The target is the type II restriction enzyme HgiCI from Herpetosiphon aurantiacus: MNYQRSFEDLEFNAIKWWPQELSATVAEASVLPILISSQDLFISILKLSGTHPEQIFDVINAAQISANLFLKHLVVLADYGGEMIKRLGKEFQEIFPRMDSTLEYYMNYTFKGEQYTYIFKKLPIKGLDNSKLAIDGKAIIEIKPLSDLYRDMIMILLYGSTTEQFNLAGLEKCEIGTILGKNEIIYTYITQKYLYVSRITNGANTNSLGQIAQTYVCDILSKYLPNDYSVTRNGKILLSDLNSQDSTKTSFDILVEFADKKVGIEVSFQVTTNSTIERKAGQARDRQNRMHAHYYWIAYVIDGAGNFERSGAVRAICRYSDCTVAYSESEIAVLAAFIQEKFNA

The starting binder is a nanobody of 126 residues: QVQLVESGGALVQPGGSLRLSCAASGFTFSSYWMRWYRQAPGKEREWVAAISSSGTSYTYEDSVKGRFTISRDDARNTVYLQMNSLKPEDTAVYYCAAERMTMKLDSGEFTYYDHWGQGTQVTVSS

The two are predicted to dock like this:
Amino acid sequence: MNYQRSFEDLEFNAIKWWPQELSATVAEASVLPILISSQDLFISILKLSGTHPEQIFDVINAAQISANLFLKHLVVLADYGGEMIKRLGKEFQEIFPRMDSTLEYYMNYTFKGEQYTYIFKKLPIKGLDNSKLAIDGKAIIEIKPLSDLYRDMIMILLYGSTTEQFNLAGLEKCEIGTILGKNEIIYTYITQKYLYVSRITNGANTNSLGQIAQTYVCDILSKYLPNDYSVTRNGKILLSDLNSQDSTKTSFDILVEFADKKVGIEVSFQVTTNSTIERKAGQARDRQNRMHAHYYWIAYVIDGAGNFERSGAVRAICRYSDCTVAYSESEIAVLAAFIQEKFNA
Amino acid sequence: QVQLVESGGALVQPGGSLRLSCAASGFTFSSYWMRWYRQAPGKEREWVAAISSSGTSYTYEDSVKGRFTISRDDARNTVYLQMNSLKPEDTAVYYCAAERMTMKLDSGEFTYYDHWGQGTQVTVSS
Repeated sequence: MNYQRSFEDLEFNAIKWWPQELSATVAEASVLPILISSQDLFISILKLSGTHPEQIFDVINAAQISANLFLKHLVVLADYGGEMIKRLGKEFQEIFPRMDSTLEYYMNYTFKGEQYTYIFKKLPIKGLDNSKLAIDGKAIIEIKPLSDLYRDMIMILLYGSTTEQFNLAGLEKCEIGTILGKNEIIYTYITQKYLYVSRITNGANTNSLGQIAQTYVCDILSKYLPNDYSVTRNGKILLSDLNSQDSTKTSFDILVEFADKKVGIEVSFQVTTNSTIERKAGQARDRQNRMHAHYYWIAYVIDGAGNFERSGAVRAICRYSDCTVAYSESEIAVLAAFIQEKFNA
Repeated sequence: QVQLVESGGALVQPGGSLRLSCAASGFTFSSYWMRWYRQAPGKEREWVAAISSSGTSYTYEDSVKGRFTISRDDARNTVYLQMNSLKPEDTAVYYCAAERMTMKLDSGEFTYYDHWGQGTQVTVSS
């Protein structure tokens, strides 16, 4: 069995996104998994919407994506968060001009070099926020039709940066209309933006997602390992240095034990990039040396599109790991095989 | 049996006003962008104005901005061109056009539909 992995082998076996069997559980903790599972559909809508400035609405309807989910994708991609949405609502009448004849508000925008005028149908409204748009929390799973409010908001998020008022209320961020139909750059643009805005969308739910990931790995390991092996979340081992009086135990995300044999397991699943994988990489050599000094082993479960954007960190982990696997059930079964091989040796 | 029938073309004095109408039948009017084009003698056909299927976006050729107004009435399946401050340069046959794109989600291929009227003559006497 091949337990040593290059970065390329690990990435080839990676699922990069949440396993389907966890999608409902993760959706209760964060909007990120539903955004990731619908990302290919969102990209397709952008690729197919490059002919006319309002063509995107026909494509949204044909794709049968809920309007609030589509709007959330735009909000994340534009980095146009709830503070900006509230500001847009409060300042709307100061930002957008009004038609003399009808008193309707309007937006002059540009699409492929041509200037257009869009007439707002629902905006302004009082108390515009994420709640009224159903784009936060559990509301994101509600199926909202493409109403006049959603059409107005989508037009702003697509074309706001092309208006004369682009420097107000963060409208300079509303540039997605400029990439519609540009197949070569859409995927790169979206991938970079999801990596960039991870802090905005993954805020208070980060600890919950990490716990879900650890529980998933533990459950799969318990399926494949003998019942007399101990599989513990947040396990601790005393790894004394030769000259240390410190009795502080070293923690691992998962600890597998049988008799005097131990494997410490670190788990990292990051769909958006952050510094966590860099910290684990920086510790990898020292942690492996300390485990080997006690005749223990160290393994890693590394997956998520964000982690693979940090290739240097993942390569370092692969180098200083006894077994590195991705997050699928078949990959975790390889980890279980490694543990059994070492424990029966 | 798709039809677009323009009407309202006439002889007018410079500075005058004229309203063109285009009545549509045989297709789902509310699904189509509506456009006006014009063709002066010896010149190529040029676009004049366009309005989105929802009626919420519109655009004009530069020489008619501020003078012409496009509108649509989906209840009557009719698109209008209100022409004010007419100039001799506006003399042309005016054509109504309807266009729609649909797509097959599984293949990503577009089907493009367009329909054209027969035109109506506008003459601005100098």

The site on the target includes helical residues such as Leu48, Val59 and Ala62, a loop from Thr51 to Glu54, and a strand from Glu114 to Ile119. Numbering is sequential along each chain and follows no antibody scheme. Every structure and binding effect here is computed, not measured.

What happens with tyrosine in place of Ser57, in the binder's CDR2?

Result: The design probably scores below the start, which is kept. A small hydroxyl side chain becomes a bulky ring, but neither binder is placed reliably on the target, so contacts cannot explain the difference.

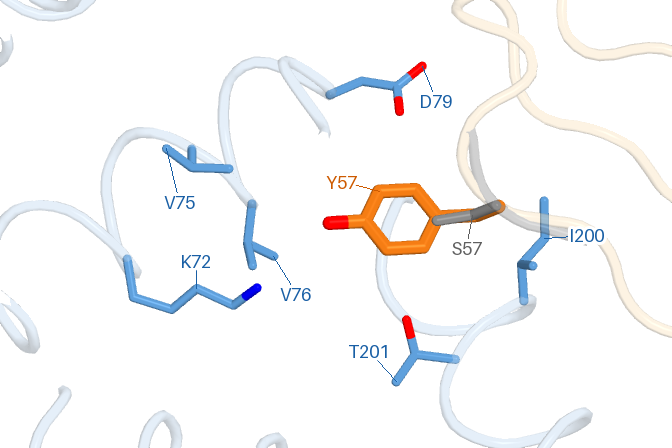
Tyrosine (orange) in place of Ser57 (gray), with the old binder laid onto the new pose, near target Lys72, Val75 and Asp79 (blue). The close-ups each come from a single predicted structure, whose polar contacts are dashed; the discussion ignores those that don't recur across predictions.

How does phenylalanine in place of Met101, in CDR3, compare?

Result: This is probably a predicted loss too, and the start remains the best design so far. Trading a flexible chain for a rigid ring leaves the binder's position uncertain.

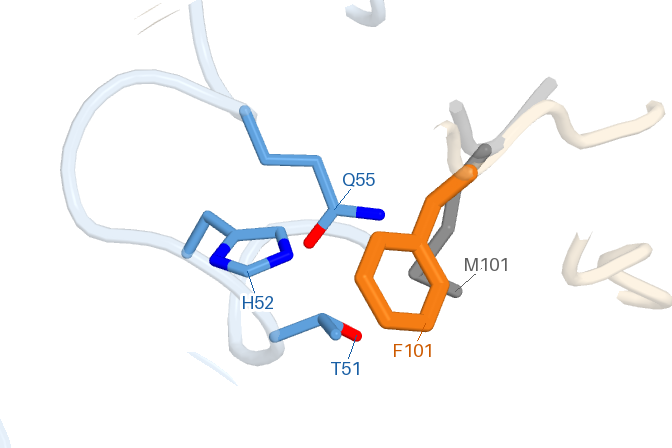
Phenylalanine in place of Met101, with target Thr51, His52 and Gln55.

What about tryptophan in place of Met101?

Result: Computed binding goes up sharply, and the substitution is carried forward. The binder now has a well-defined pose, with Trp101 against Thr51 and His52 of the target's loop. Since phenylalanine does not achieve this, the broader double ring may matter more than aromatic character alone.

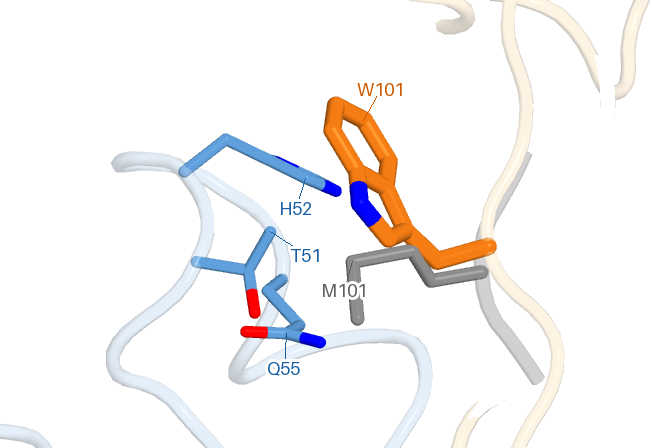
Tryptophan in place of Met101, with target Thr51, His52 and Gln55.

What does leucine in place of Thr59 do in CDR2?

Result: The design is predicted to bind far more weakly, so threonine stays. Thr59 hydrogen-bonds to the backbone of target Gln115 and rests against Tyr116. Leucine's side chain cannot form such a bond, which may be why the pose becomes uncertain.

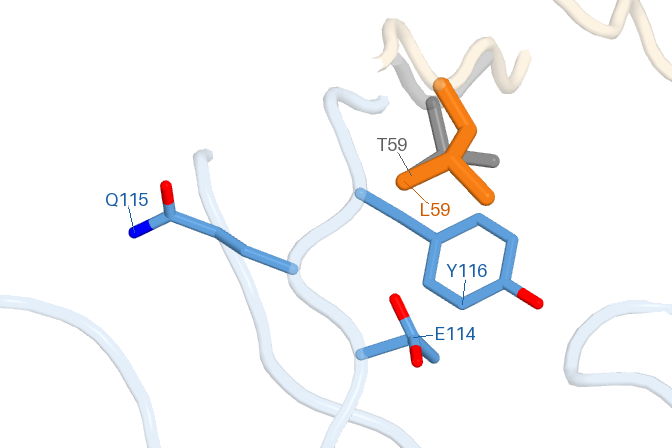
Leucine in place of Thr59, with target Glu114, Gln115 and Tyr116.

How does CDR1 respond to tyrosine in place of Trp33?

Result: The predicted loss is large, and Trp33 is retained. Tryptophan hydrogen-bonds to target His52 and lies against His52, Pro53 and Tyr116, bridging loop and strand. With tyrosine no dependable pose emerges, perhaps because its ring and polar group have a different geometry.

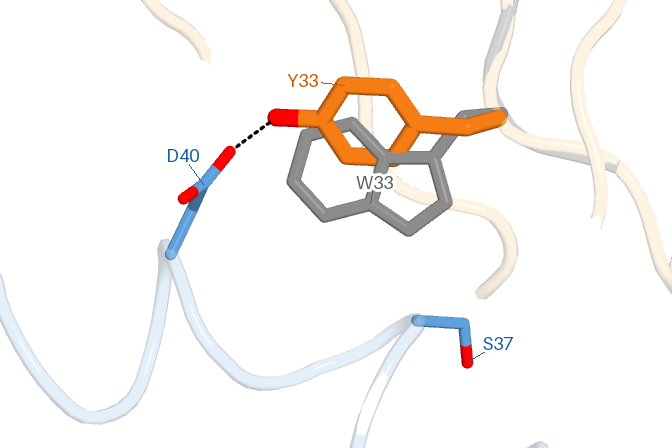
Tyrosine in place of Trp33, with the old binder laid onto the new pose, near target Ser37 and Asp40.

What follows from isoleucine in place of Phe110, in CDR3?

Result: This design is expected to be a much stronger binder and becomes the best design so far. Both side chains touch target Leu48, so the contacts alone do not explain the gain. A smaller, branched hydrocarbon may simply fit better beside that leucine.

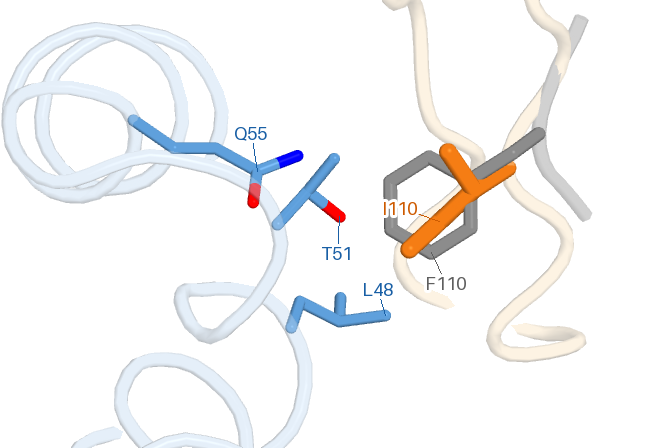
Isoleucine in place of Phe110, with target Leu48, Thr51 and Gln55.

With Trp101 and Ile110 present, what does alanine in place of Tyr58 do?

Result: Computed binding goes down steeply, and tyrosine stays. This CDR2 residue makes a backbone-to-backbone hydrogen bond with target Thr117 and covers Thr117 and Ile119. Alanine could in principle keep the bond, yet the pose is no longer reliable, suggesting that the ring helps hold CDR2 against the strand.

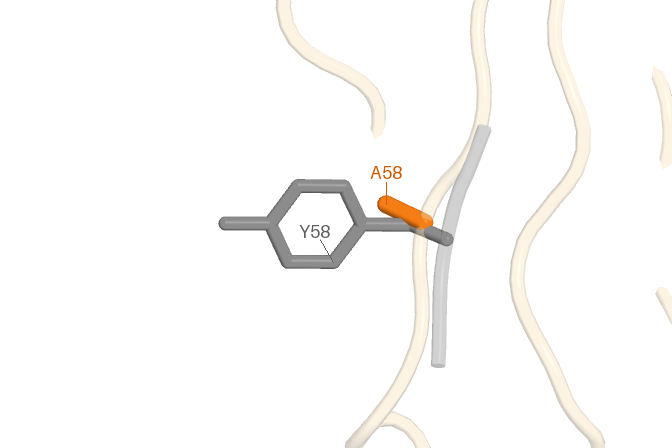
Alanine in place of Tyr58, with the old binder laid onto the new pose and no target residue close enough to draw.

And alanine in place of Ser52, also in CDR2?

Result: Predicted binding is essentially unchanged, and serine is kept. Its hydrogen bond to target Glu54 gives way to a glancing contact, and framework Lys65 loses its bond to target Gln115. Meanwhile, binder Met103 picks up target Leu48, and binder Ile110 reaches Thr51. Either these changes offset one another or the lost bonds contribute little.

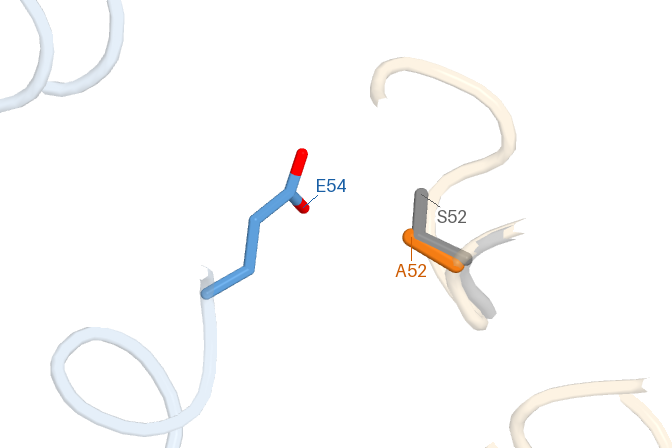
Alanine in place of Ser52, with target Glu54.

What is the effect of glycine in place of Met103, in CDR3?

Result: It scores below the best design so far and is set aside. Methionine leans on target Val59, whereas glycine only grazes Leu48. Binder Trp101 shifts from target His52 to Leu48 and Gln55, and Trp33 loses its hydrogen bond to His52. Removing the side chain may loosen CDR3 enough to disturb its neighbours.

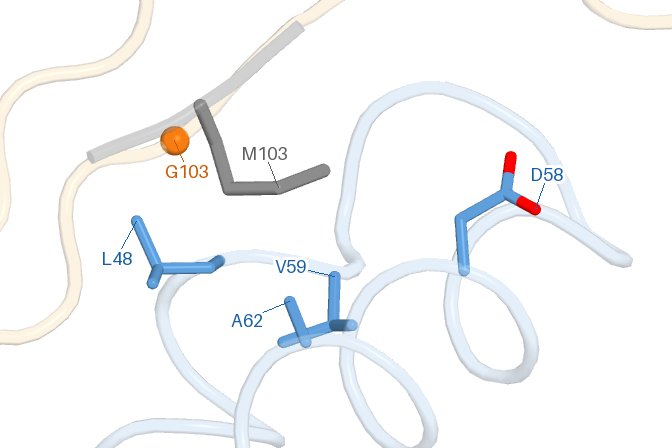
Glycine in place of Met103, with target Leu48, Asp58, Val59 and Ala62.

How does tryptophan in place of Met103 fare?

Result: The design is expected to be a far weaker binder and is dropped. Tryptophan touches target Asp58 and Ala62 as well as Val59, while binder Lys65 loses its bond to target Gln115. That bond also vanishes with alanine at 52 at no evident cost, so it is an unlikely full explanation. The large ring may instead strain the fit.

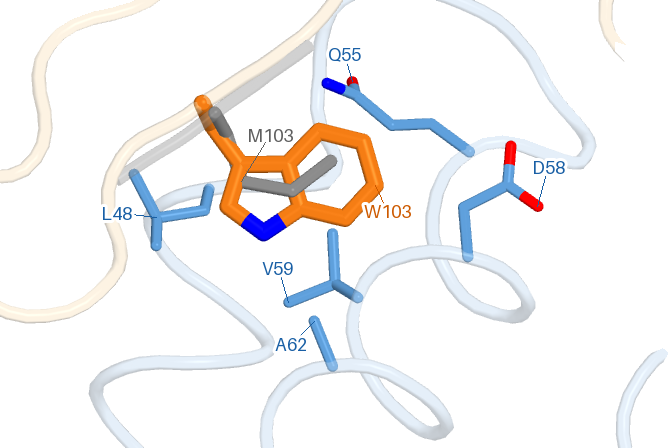
Tryptophan in place of Met103, with target Leu48, Asp58, Val59 and Ala62.

How does phenylalanine in place of Met103 fare?

Result: This design is predicted to bind more tightly, and Phe103 is carried forward. The ring keeps methionine's contact with target Val59 and adds Leu48, Asp58 and Ala62, while binder Ile110 gains target Thr51. A single ring seems to fill this largely nonpolar helical patch, where glycine offers too little and tryptophan too much.

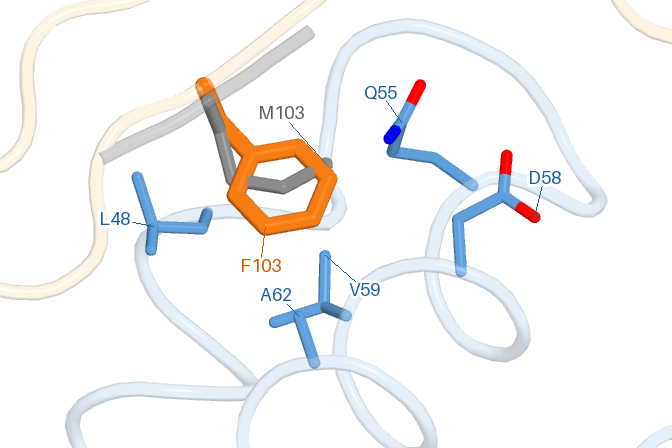
Phenylalanine in place of Met103, with target Leu48, Asp58, Val59 and Ala62.

Back in CDR1, what happens with threonine in place of Trp33?

Result: Computed binding goes down, so Trp33 stays. The short side chain makes no lasting contact, giving up target His52, Pro53 and Tyr116. Binder Ser52 also loses its bond to target Glu54, and binder Leu105 leaves Ala62, which suggests that tryptophan helps seat the other loops.

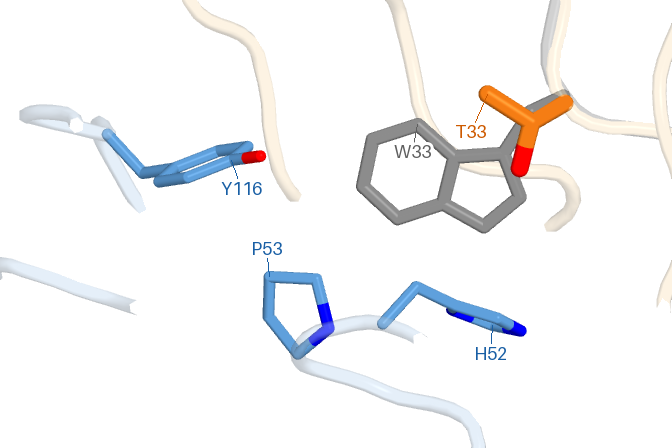
Threonine in place of Trp33, with target His52, Pro53 and Tyr116.

What does tyrosine in place of Thr59 bring to CDR2?

Result: It brings a large predicted loss and is not kept. Threonine's contacts with target Gln115 and Tyr116 give way to an unsettled pose. Tyrosine has a hydroxyl too, but much farther from the backbone. Together with leucine, this points to a need for a short polar side chain.

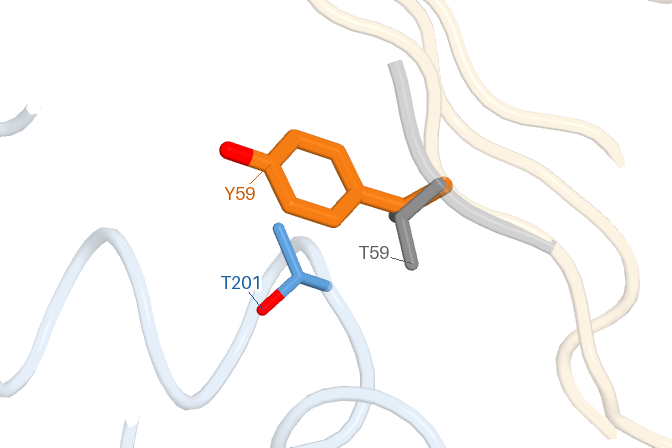
Tyrosine in place of Thr59, with the old binder laid onto the new pose, near target Thr201.

What about tyrosine in place of Ser52, in the same loop?

Result: This scores far below the best design so far, and serine remains. Tyrosine trades the bond to target Glu54 for one to Tyr116 and presses on His52, Pro53 and Tyr116. These are the partners of binder Trp33, which loses its bond to His52 and its packing against the other two. Since alanine is tolerated here, crowding out Trp33 is the likelier cause.

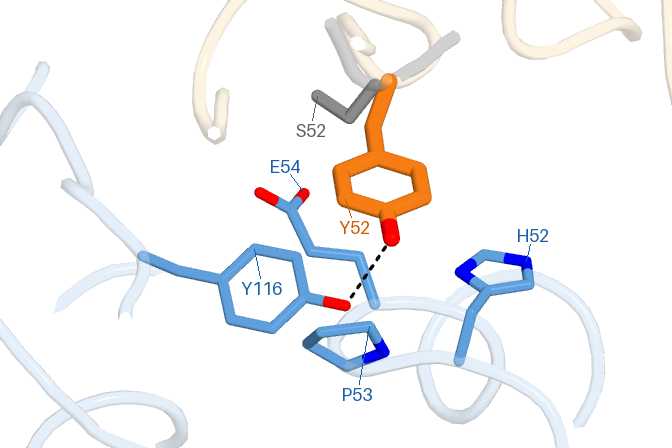
Tyrosine in place of Ser52, with target His52, Pro53, Glu54 and Tyr116.

The best design overall combines Trp101, Phe103 and Ile110, and is predicted to bind far more tightly than the start: QVQLVESGGALVQPGGSLRLSCAASGFTFSSYWMRWYRQAPGKEREWVAAISSSGTSYTYEDSVKGRFTISRDDARNTVYLQMNSLKPEDTAVYYCAAERWTFKLDSGEITYYDHWGQGTQVTVSS

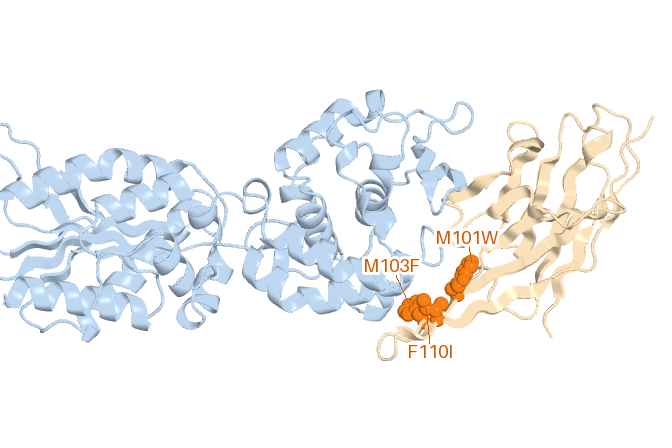
The final complex, with the target pale blue, the binder pale orange and the side chains that differ from the start as orange spheres.

So what does this target want from a binder? In CDR3, the predictions favor hydrophobic side chains of particular sizes: tryptophan at 101 against target Thr51 and His52, phenylalanine at 103 on the helical patch, and isoleucine at 110 beside target Leu48. They favor keeping Trp33 across the target's loop and strand, with the ring of Tyr58 and the small, polar Thr59 along that strand. Binder Ser54, Thr56 and Ser57 hydrogen-bond to target Glu54 in the final model, though no design isolates the value of those bonds.

The predictions disfavor bulk at 52 or 59, smaller side chains at 33 or 58, and either extreme of size at 103. Added contacts seem to help only when the rest of the interface can accommodate them.